# Redesigning a minibinder for a bacterial stress-response A/B barrel protein

A proline sits in a short loop between two helical stretches of the target, a bacterial stress-response A/B barrel domain-containing protein. Nearby, helices and strands enclose a largely hydrophobic pocket. The binder facing this site is a 72-residue minibinder with three helices.

Target sequence: MKRLYQKLFILGAVLCMSACEAKNDEEKIVEEIKEIEMEEVVQPDSLLRHVVMFKFKDSTSPEKIQEVVDAFAALPSKIEQIKGFEWGTNNSPEGLNDGLTHVFTLTFHSEEGRAIYLPHPDHKAFGAVLGDSIDKVVVVDYWTH

Starting binder: GDDDDDDDDDRKEELMRGMERMMDILLDYAENEGGFSDDDIDSLYEEMFQFYEALEDGDLDKALQILIAFAI

Structure prediction before any mutation:
């Protein structure tokens, strides 16, 4: 009998509080979170691409090539200004690629973001992994349209 | 004229100008943004020192590789 009355009393108190206060407070909190999330989501009108193309030296081992690729691909997790990253190997059939084999495309939201990236300690550490493994490099930067 | 000596001097000068432009841009952002530590700035100067050491040794390919590592 005591447990039944306690359960009924607690249930009644919870329902009363839920009907009067919890619904209003919860709706306010959800609306404030949505407004904060909407205000914090800013997409730029244009994106800054940083495109790096390599040809590795003939003497560079496949293991070293993989090490360079892995180190480059690890940078987005270390440098928040890198907003996008993709890479691949050149498969253009025309032969108009000057021997370049690997292409890496980084995306920044601003020139400031790129300027933070270039001197960044983790970028310098990647440069050490690169060493003297590169035969040829081409770098092209542009704003998207 | 002796084109061999002029060509090496031109390559060295071009590499020096490239590094100077790069370091001006990077150090300005690093110092003005306030997001880089003194250790980070010291590391940039250490790499610049290695670049000029490579130039002094006459190893223009090494100097170029250091400059490329900054530009990537």
């Amino acid at each position: 009998m005591k447990r039944l009355y306690q359960k009924l009393f607690i249930l009644g108190a919870v329902l009363c509080m839920s009907a009067c206060e919890a619904k209003n407070d919860e709706e306010k909190i959800v609306e404030e979170i949505k407004e904060i999330e909407m205000e914090e989501v800013v997409q730029p009108d244009s994106l800054l691409r940083h495109v790096v193309m390599f040809k590795f030296k003939d003497s560079t081992s496949p293991e070293k090539i993989q090490e360079v690729v892995d180190a480059f691909a690890a940078l987005p997790s270390k440098i928040e200004q890198i907003k996008g990253f993709e890479w691949g190997t050149n498969n253009s059939p025309e032969g108009l690629n000057d021997g370049l084999t690997h292409v890496f495309t980084l995306t920044f939201h601003s020139e400031e973001g790129r300027a933070i990236y270039l001197p960044h300690p983790d970028h310098k550490a990647f440069g050490a992994v690169l060493g003297d493994s590169i035969d040829k490099v081409v770098v092209v930067d542009y704003w998207t349209h | 004229g002796d084109d061999d000596d002029d060509d090496d001097d031109d390559r060295k000068e071009e590499l020096m100008r490239g590094m100077e432009r790069m370091m001006d841009i990077l150090l300005d952002y690093a110092e003005n943004e306030g997001g880089f530590s003194d250790d980070d700035i010291d590391s940039l100067y250490e790499e610049m020192f290695q670049f000029y050491e490579a130039l002094e040794d006459g190893d223009l390919d090494k100097a170029l590789q250091i400059l490329i590592a900054f530009a990537i």

All structures and changes in binding here are computed by a model, and none is measured.

That proline is the target's P119, and at the start the binder's L26, F36 and L44 rest against it. The binder's last residue, I72, reaches into the pocket lined by the target's V52, F54, F126 and L130, while its backbone hydrogen-bonds to the target's H50 and Y117. Mutations are always in the binder. Each mutant is built from, and compared with, the working design, meaning the best one so far.

## D40->I

Does D40->I raise predicted binding? It does. In helix 2, the aspartate only grazes the target's P121, whereas the isoleucine lies against P119. The binder's L26 and F36 also gain contact with the target's A115, although its E47 loses contact with K124. A proline ring offers a nonpolar surface, which probably suits a branched hydrocarbon better than a carboxylate. This mutant becomes the working design.

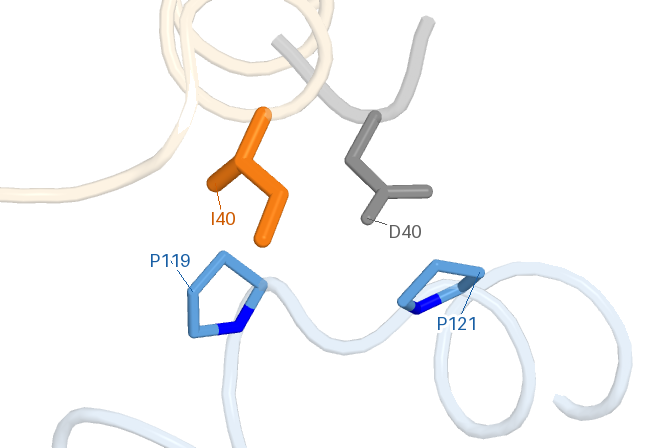
D40->I beside the target's P119 and P121, with the old side chain gray, the new one orange and target residues blue. Here and below, any dashes link polar atoms that lie close in one sampled model; the discussion ignores those that don't recur across predictions.

## L26->F and Y29->V

Is L26->F with Y29->V a gain-of-affinity change? No, it reduces predicted affinity. Both positions are in helix 1. The phenylalanine keeps the leucine's contact with the target's P119 but loses A115. The tyrosine spans the target's E112, A115 and I116, while the valine reaches only A115, and the binder shifts. Thinner coverage of this target helix may explain the loss, though the two mutations cannot be separated. Neither is kept.

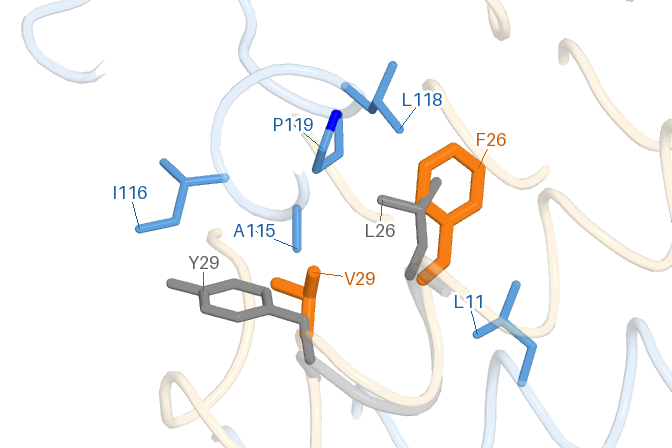
L26->F and Y29->V near the target's A115, I116, L118 and P119, with the old binder laid onto the new pose.

## L26->R and Q65->M

Are L26->R and Q65->M together harmful or helpful to the complex? Harmful, the model predicts. Arginine at 26 trades the target's A115 and P119 for L118, bringing a charge to a nonpolar patch. In helix 3, methionine still touches the target's D132 but cannot make the glutamine's hydrogen bond to the backbone of I134. Either change could be costly, and both are dropped.

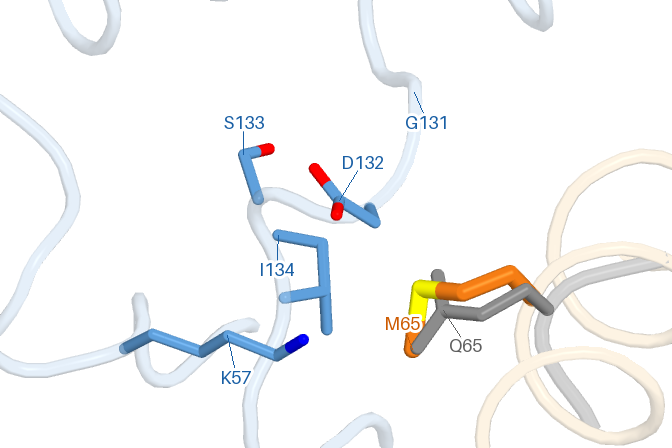
Q65->M near the target's G131, D132, S133 and I134.

## L26->F and E47->G

What do L26->F and E47->G do to binding? They leave predicted binding about the same. The phenylalanine moves from the leucine's A115 and P119 to the target's L118 and P119. Position 47, in helix 2, hardly reaches the target's K124 as either glutamate or glycine. The binder shifts, its S43 and Q65 gain hydrogen bonds to the target's backbone, and its F36 loses A115. Gains and losses may cancel, and the working design stands.

This result hints that Y29->V is the larger problem in the earlier pairing with L26->F.

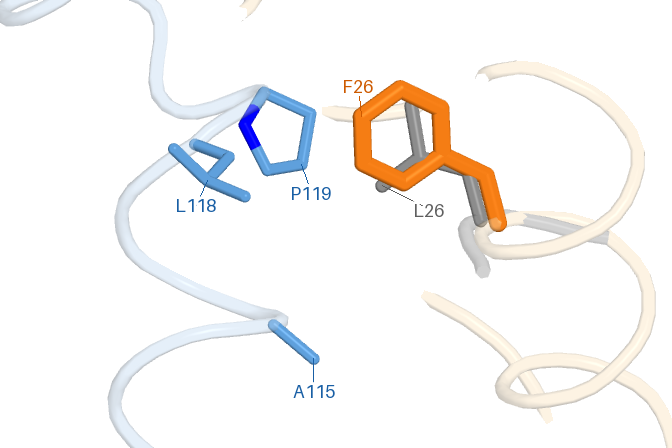
L26->F beside the target's A115, L118 and P119.

## Y29->E and E33->N

True or false: Y29->E with E33->N strengthens binding? False; predicted binding gets weaker. Asparagine at loop position 33 removes a negative charge close to the target's E112, but glutamate at 29 places a new one near E111. Of the tyrosine's packing partners, only the target's A115 remains, and the binder moves. The pair seems to exchange one repulsion for another while giving up the ring's broad surface. It is discarded.

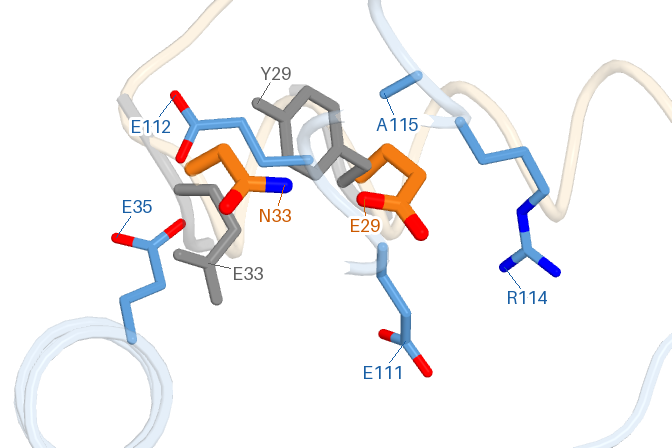
Y29->E and E33->N near the target's E111, E112, R114 and A115, with the old binder laid onto the new pose.

## G35->V and F70->L

How do G35->V and F70->L affect the bound state? The modelled bound state is stabilised. The loop glycine has no lasting contact with the target, whereas valine settles against E112 and I116. The binder's F36 also reaches I116, and its Y29 gains a hydrogen bond to the backbone of E112. Position 70, in helix 3, only skims the target's L118, P119 and H123 before and after. The contacts point toward the valine, but neither mutation is tested alone. Both enter the working design.

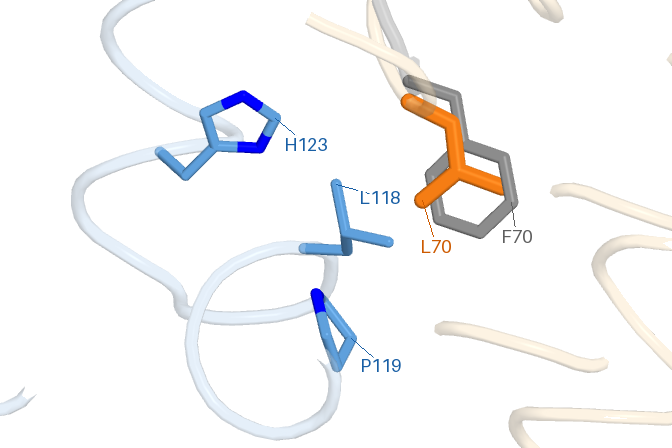
F70->L beside the target's L118, P119 and H123.

## Y29->E and I68->L

Does Y29->E with I68->L raise predicted binding? It doesn't; it lowers it sharply. The glutamate keeps the target's A115 but loses both the tyrosine's packing against E112 and its hydrogen bond to that residue's backbone. In helix 3, leucine touches the target's V137 just as isoleucine does. An acid in place of a ring beside the target's glutamates is the likelier cause, though the leucine's different shape may contribute. The working design is unchanged.

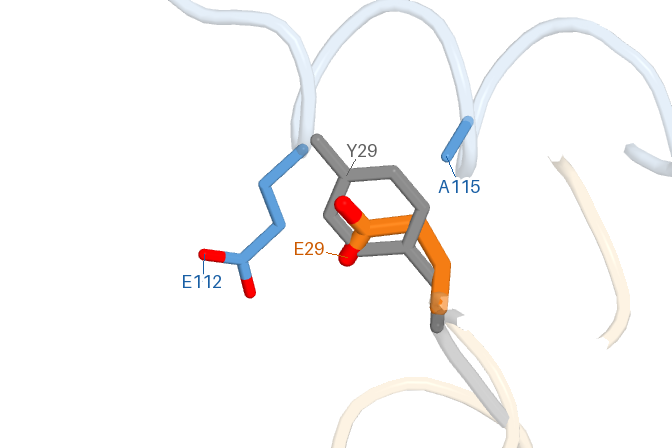
Y29->E near the target's E112 and A115, with the old binder laid onto the new pose.

## F36->S and A69->W

Is F36->S with A69->W a gain-of-affinity change? No, predicted affinity falls steeply. The loop phenylalanine covers the target's A115, I116 and P119, and serine holds on to none of them. The binder's Y29 also loses its hydrogen bond. In helix 3, tryptophan adds packing and backbone hydrogen bonds at the target's G127 and G131, where alanine makes little contact. These additions apparently cannot repay the lost hydrophobic cover, or the bulky ring has a cost of its own. Neither mutation is retained.

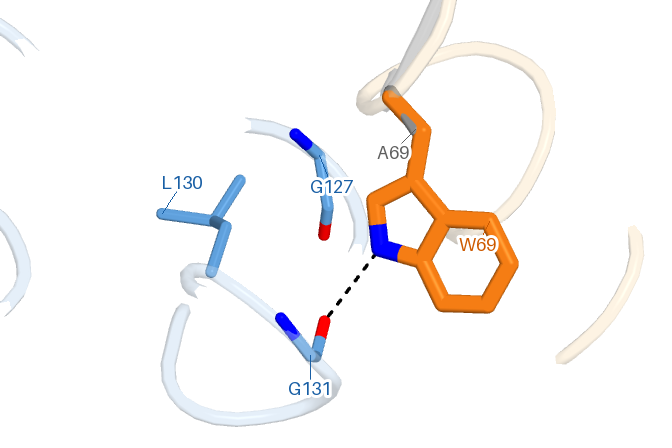
A69->W beside the target's G127, L130 and G131.

## L26->M

Is L26->M harmful or helpful to the complex? It is predicted to be harmful. In the working design, the leucine touches the target's A115 and L118, while methionine touches L118 and P119. This single mutation suggests that hydrophobic character alone is not enough. Methionine is more flexible and, like phenylalanine and arginine here, misses A115. That loss cannot be the whole story, since one phenylalanine mutant holds level. Leucine stays.

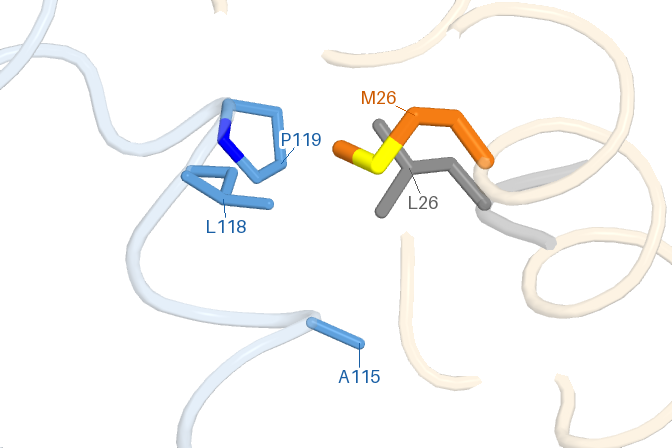
L26->M beside the target's A115, L118 and P119.

## I72->M

What does I72->M do to binding? It leaves predicted binding essentially unchanged. The binder's terminal residue keeps its backbone hydrogen bonds to the target's H50 and Y117 and its contacts with V52, F54, F126 and L130. The longer methionine also reaches the target's F72 and V137. The pocket evidently has room, but the added reach brings no clear benefit, perhaps because a flexible chain is costly to hold still. The mutation is not adopted.

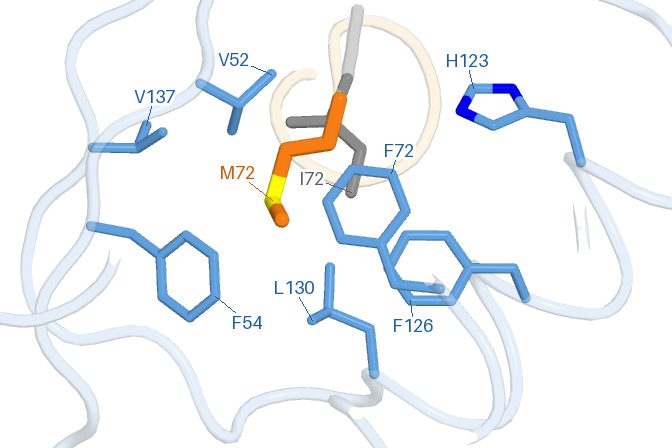
I72->M among the target's V52, F54, F72, F126, L130 and V137.

## L70->Q

True or false: L70->Q strengthens binding? False; predicted binding is essentially unchanged. The leucine lies at the fringe of the target's L118, P119 and H123, and glutamine is similarly peripheral to L118 and H123. With so little contact, this position appears to accept a polar side chain as readily as a nonpolar one. The working design keeps leucine.

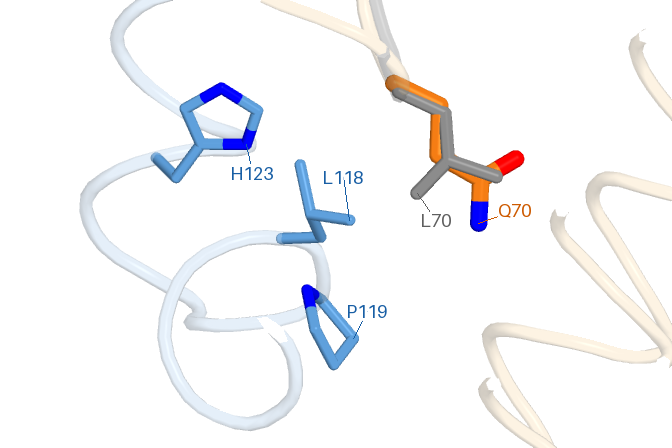
L70->Q near the target's L118, P119 and H123.

## E47->F and I72->V

How do E47->F and I72->V affect the bound state? The modelled bound state is greatly stabilised. Position 47 gives up a salt bridge with the target's K124, and the new ring lies against both K124 and P119. Valine at 72 loses the target's L130 but keeps V52, F54, F126 and the backbone hydrogen bonds.

Helix 2 also engages more of the proline loop. The binder's I40 reaches the target's H120, and its S43 touches P121 and hydrogen-bonds to the backbone of P119. Hydrogen bonds from the binder's Y29 to E112 and from S43 to K124 disappear.

A lysine has a long hydrocarbon stem, and covering that stem and a proline with one ring may be worth more than an exposed salt bridge. The valine's share remains unknown, because the mutations arrive together. Both are carried forward.

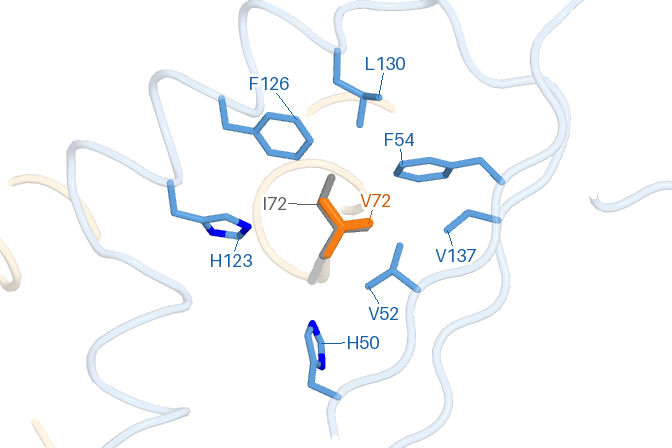
I72->V among the target's H50, V52, F54, F126 and L130.

## Y29->A and Q65->E

Does Y29->A with Q65->E raise predicted binding? It doesn't; it lowers it. Alanine scarcely reaches the target's A115, where tyrosine covers both A115 and E112. Glutamate at 65 keeps the glutamine's contacts with the target's G131 and D132 but sets a negative charge beside that aspartate. Lost surface and repulsion are both plausible causes. The mutant is set aside.

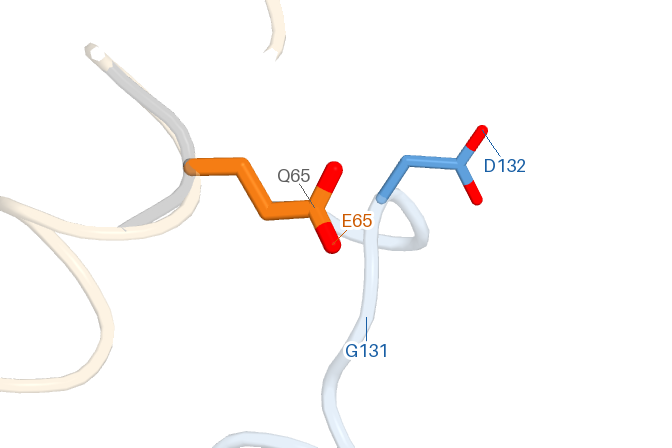
Q65->E near the target's G131 and D132, with the old binder laid onto the new pose.

## A69->S

Is A69->S a gain-of-affinity substitution? No, predicted affinity is about the same. Alanine rests against the target's G127, while serine only brushes G127 and H123. Its hydroxyl gains no hydrogen bond to the target, and the alanine contact seems too modest for its loosening to matter. Alanine remains.

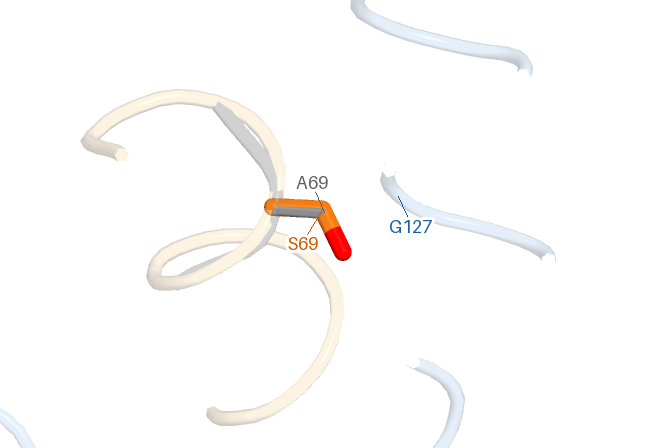
A69->S beside the target's G127.

## Q50->R and A71->P

Are Q50->R and A71->P together harmful or helpful to the complex? They are predicted to be very harmful. The model cannot place this mutant reliably on the target, so its contacts offer no explanation. In the working design, Q50 in helix 2 hydrogen-bonds to the target's K124, and A71 in helix 3 lies just within reach of the target's H50, L118 and V139. Arginine could repel the lysine. Proline, which is rigid and lacks a backbone NH, could distort the helix end and misplace the terminal valine. Both mutations are rejected.

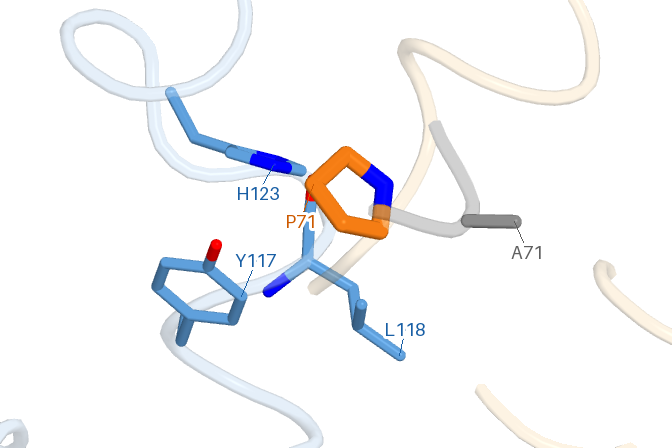
A71->P near the target's Y117, L118 and H123, with the mutant laid onto the earlier design's pose.

## Q50->E and K62->R

What do Q50->E and K62->R do to binding? They leave predicted binding roughly where it is. The glutamate turns a hydrogen bond with the target's K124 into a salt bridge, while position 62 in helix 3 has no persistent target contact as either residue. Water competes for surface charges, which may be why the charge pair does no better than the neutral bond. The working design stands.

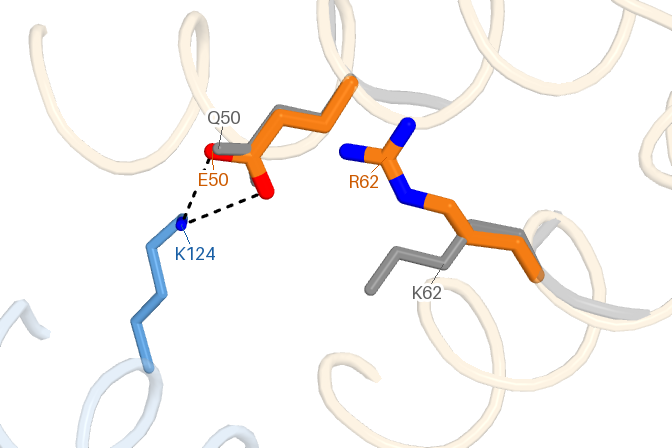
Q50->E and K62->R, shown with the target's K124.

## F36->L and Q50->E

True or false: F36->L with Q50->E strengthens binding? False; predicted binding is essentially unchanged. Leucine keeps the target's I116 but lets go of A115 and P119, and the glutamate again forms a salt bridge with K124. The binder's L26 gains the target's L118, while its E46 loses K124. In this setting, a smaller hydrophobic residue seems adequate at 36. Neither mutation is kept.

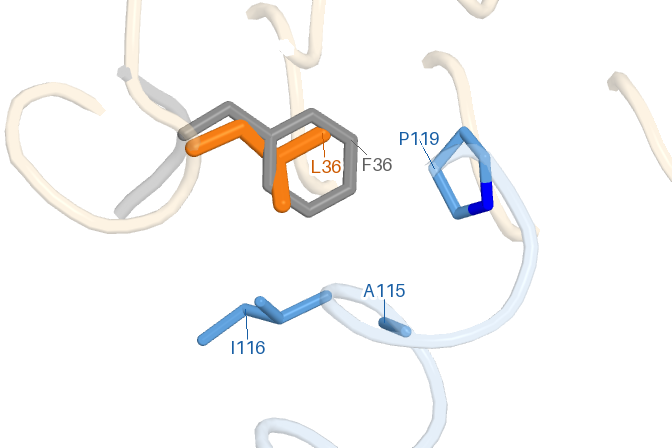
F36->L beside the target's A115, I116 and P119.

## The final design

The best design overall is the mutant that introduces E47->F and I72->V, and it also carries D40->I, G35->V and F70->L. Its predicted binding is far better than that of the starting binder, and the model is confident of its interface.

Final binder: GDDDDDDDDDRKEELMRGMERMMDILLDYAENEGVFSDDIIDSLYEFMFQFYEALEDGDLDKALQILIALAV

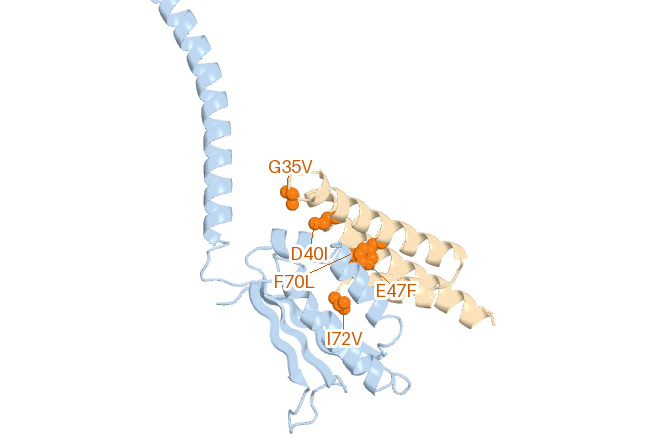
The whole final complex, with the target pale blue, the binder pale orange and the side chains that differ from the start as orange spheres.

## What this target wants from a binder

The predictions favor hydrophobic cover around the target's P119, supplied by the binder's F36, I40, L44 and F47. Isoleucine at 40 is the one gain shown by a single mutation. Phenylalanine at 47, which also covers the target's K124, belongs to the pair with the largest gain. Glutamine and glutamate at binder position 50 serve that lysine about equally well.

Along the target's helix from E112 to I116, the favored binder has leucine at 26, tyrosine at 29, valine at 35 and a sizeable hydrophobic residue at 36. Every mutant that replaces Y29 fares worse, although each carries a second mutation.

In the pocket formed by the target's V52, F54 and F126, the predictions favor a nonpolar terminal residue whose backbone can bond to H50 and Y117. Valine, isoleucine and methionine all fit. Nearby, the binder's Q65 and I68 are best retained, while position 69 tolerates serine and position 70 tolerates glutamine.

The predictions argue against methionine at binder position 26. With less certainty, since the evidence comes from pairs, they also discourage arginine at 26, small or acidic residues at 29, serine at 36 with tryptophan at 69, and arginine at 50 with proline at 71.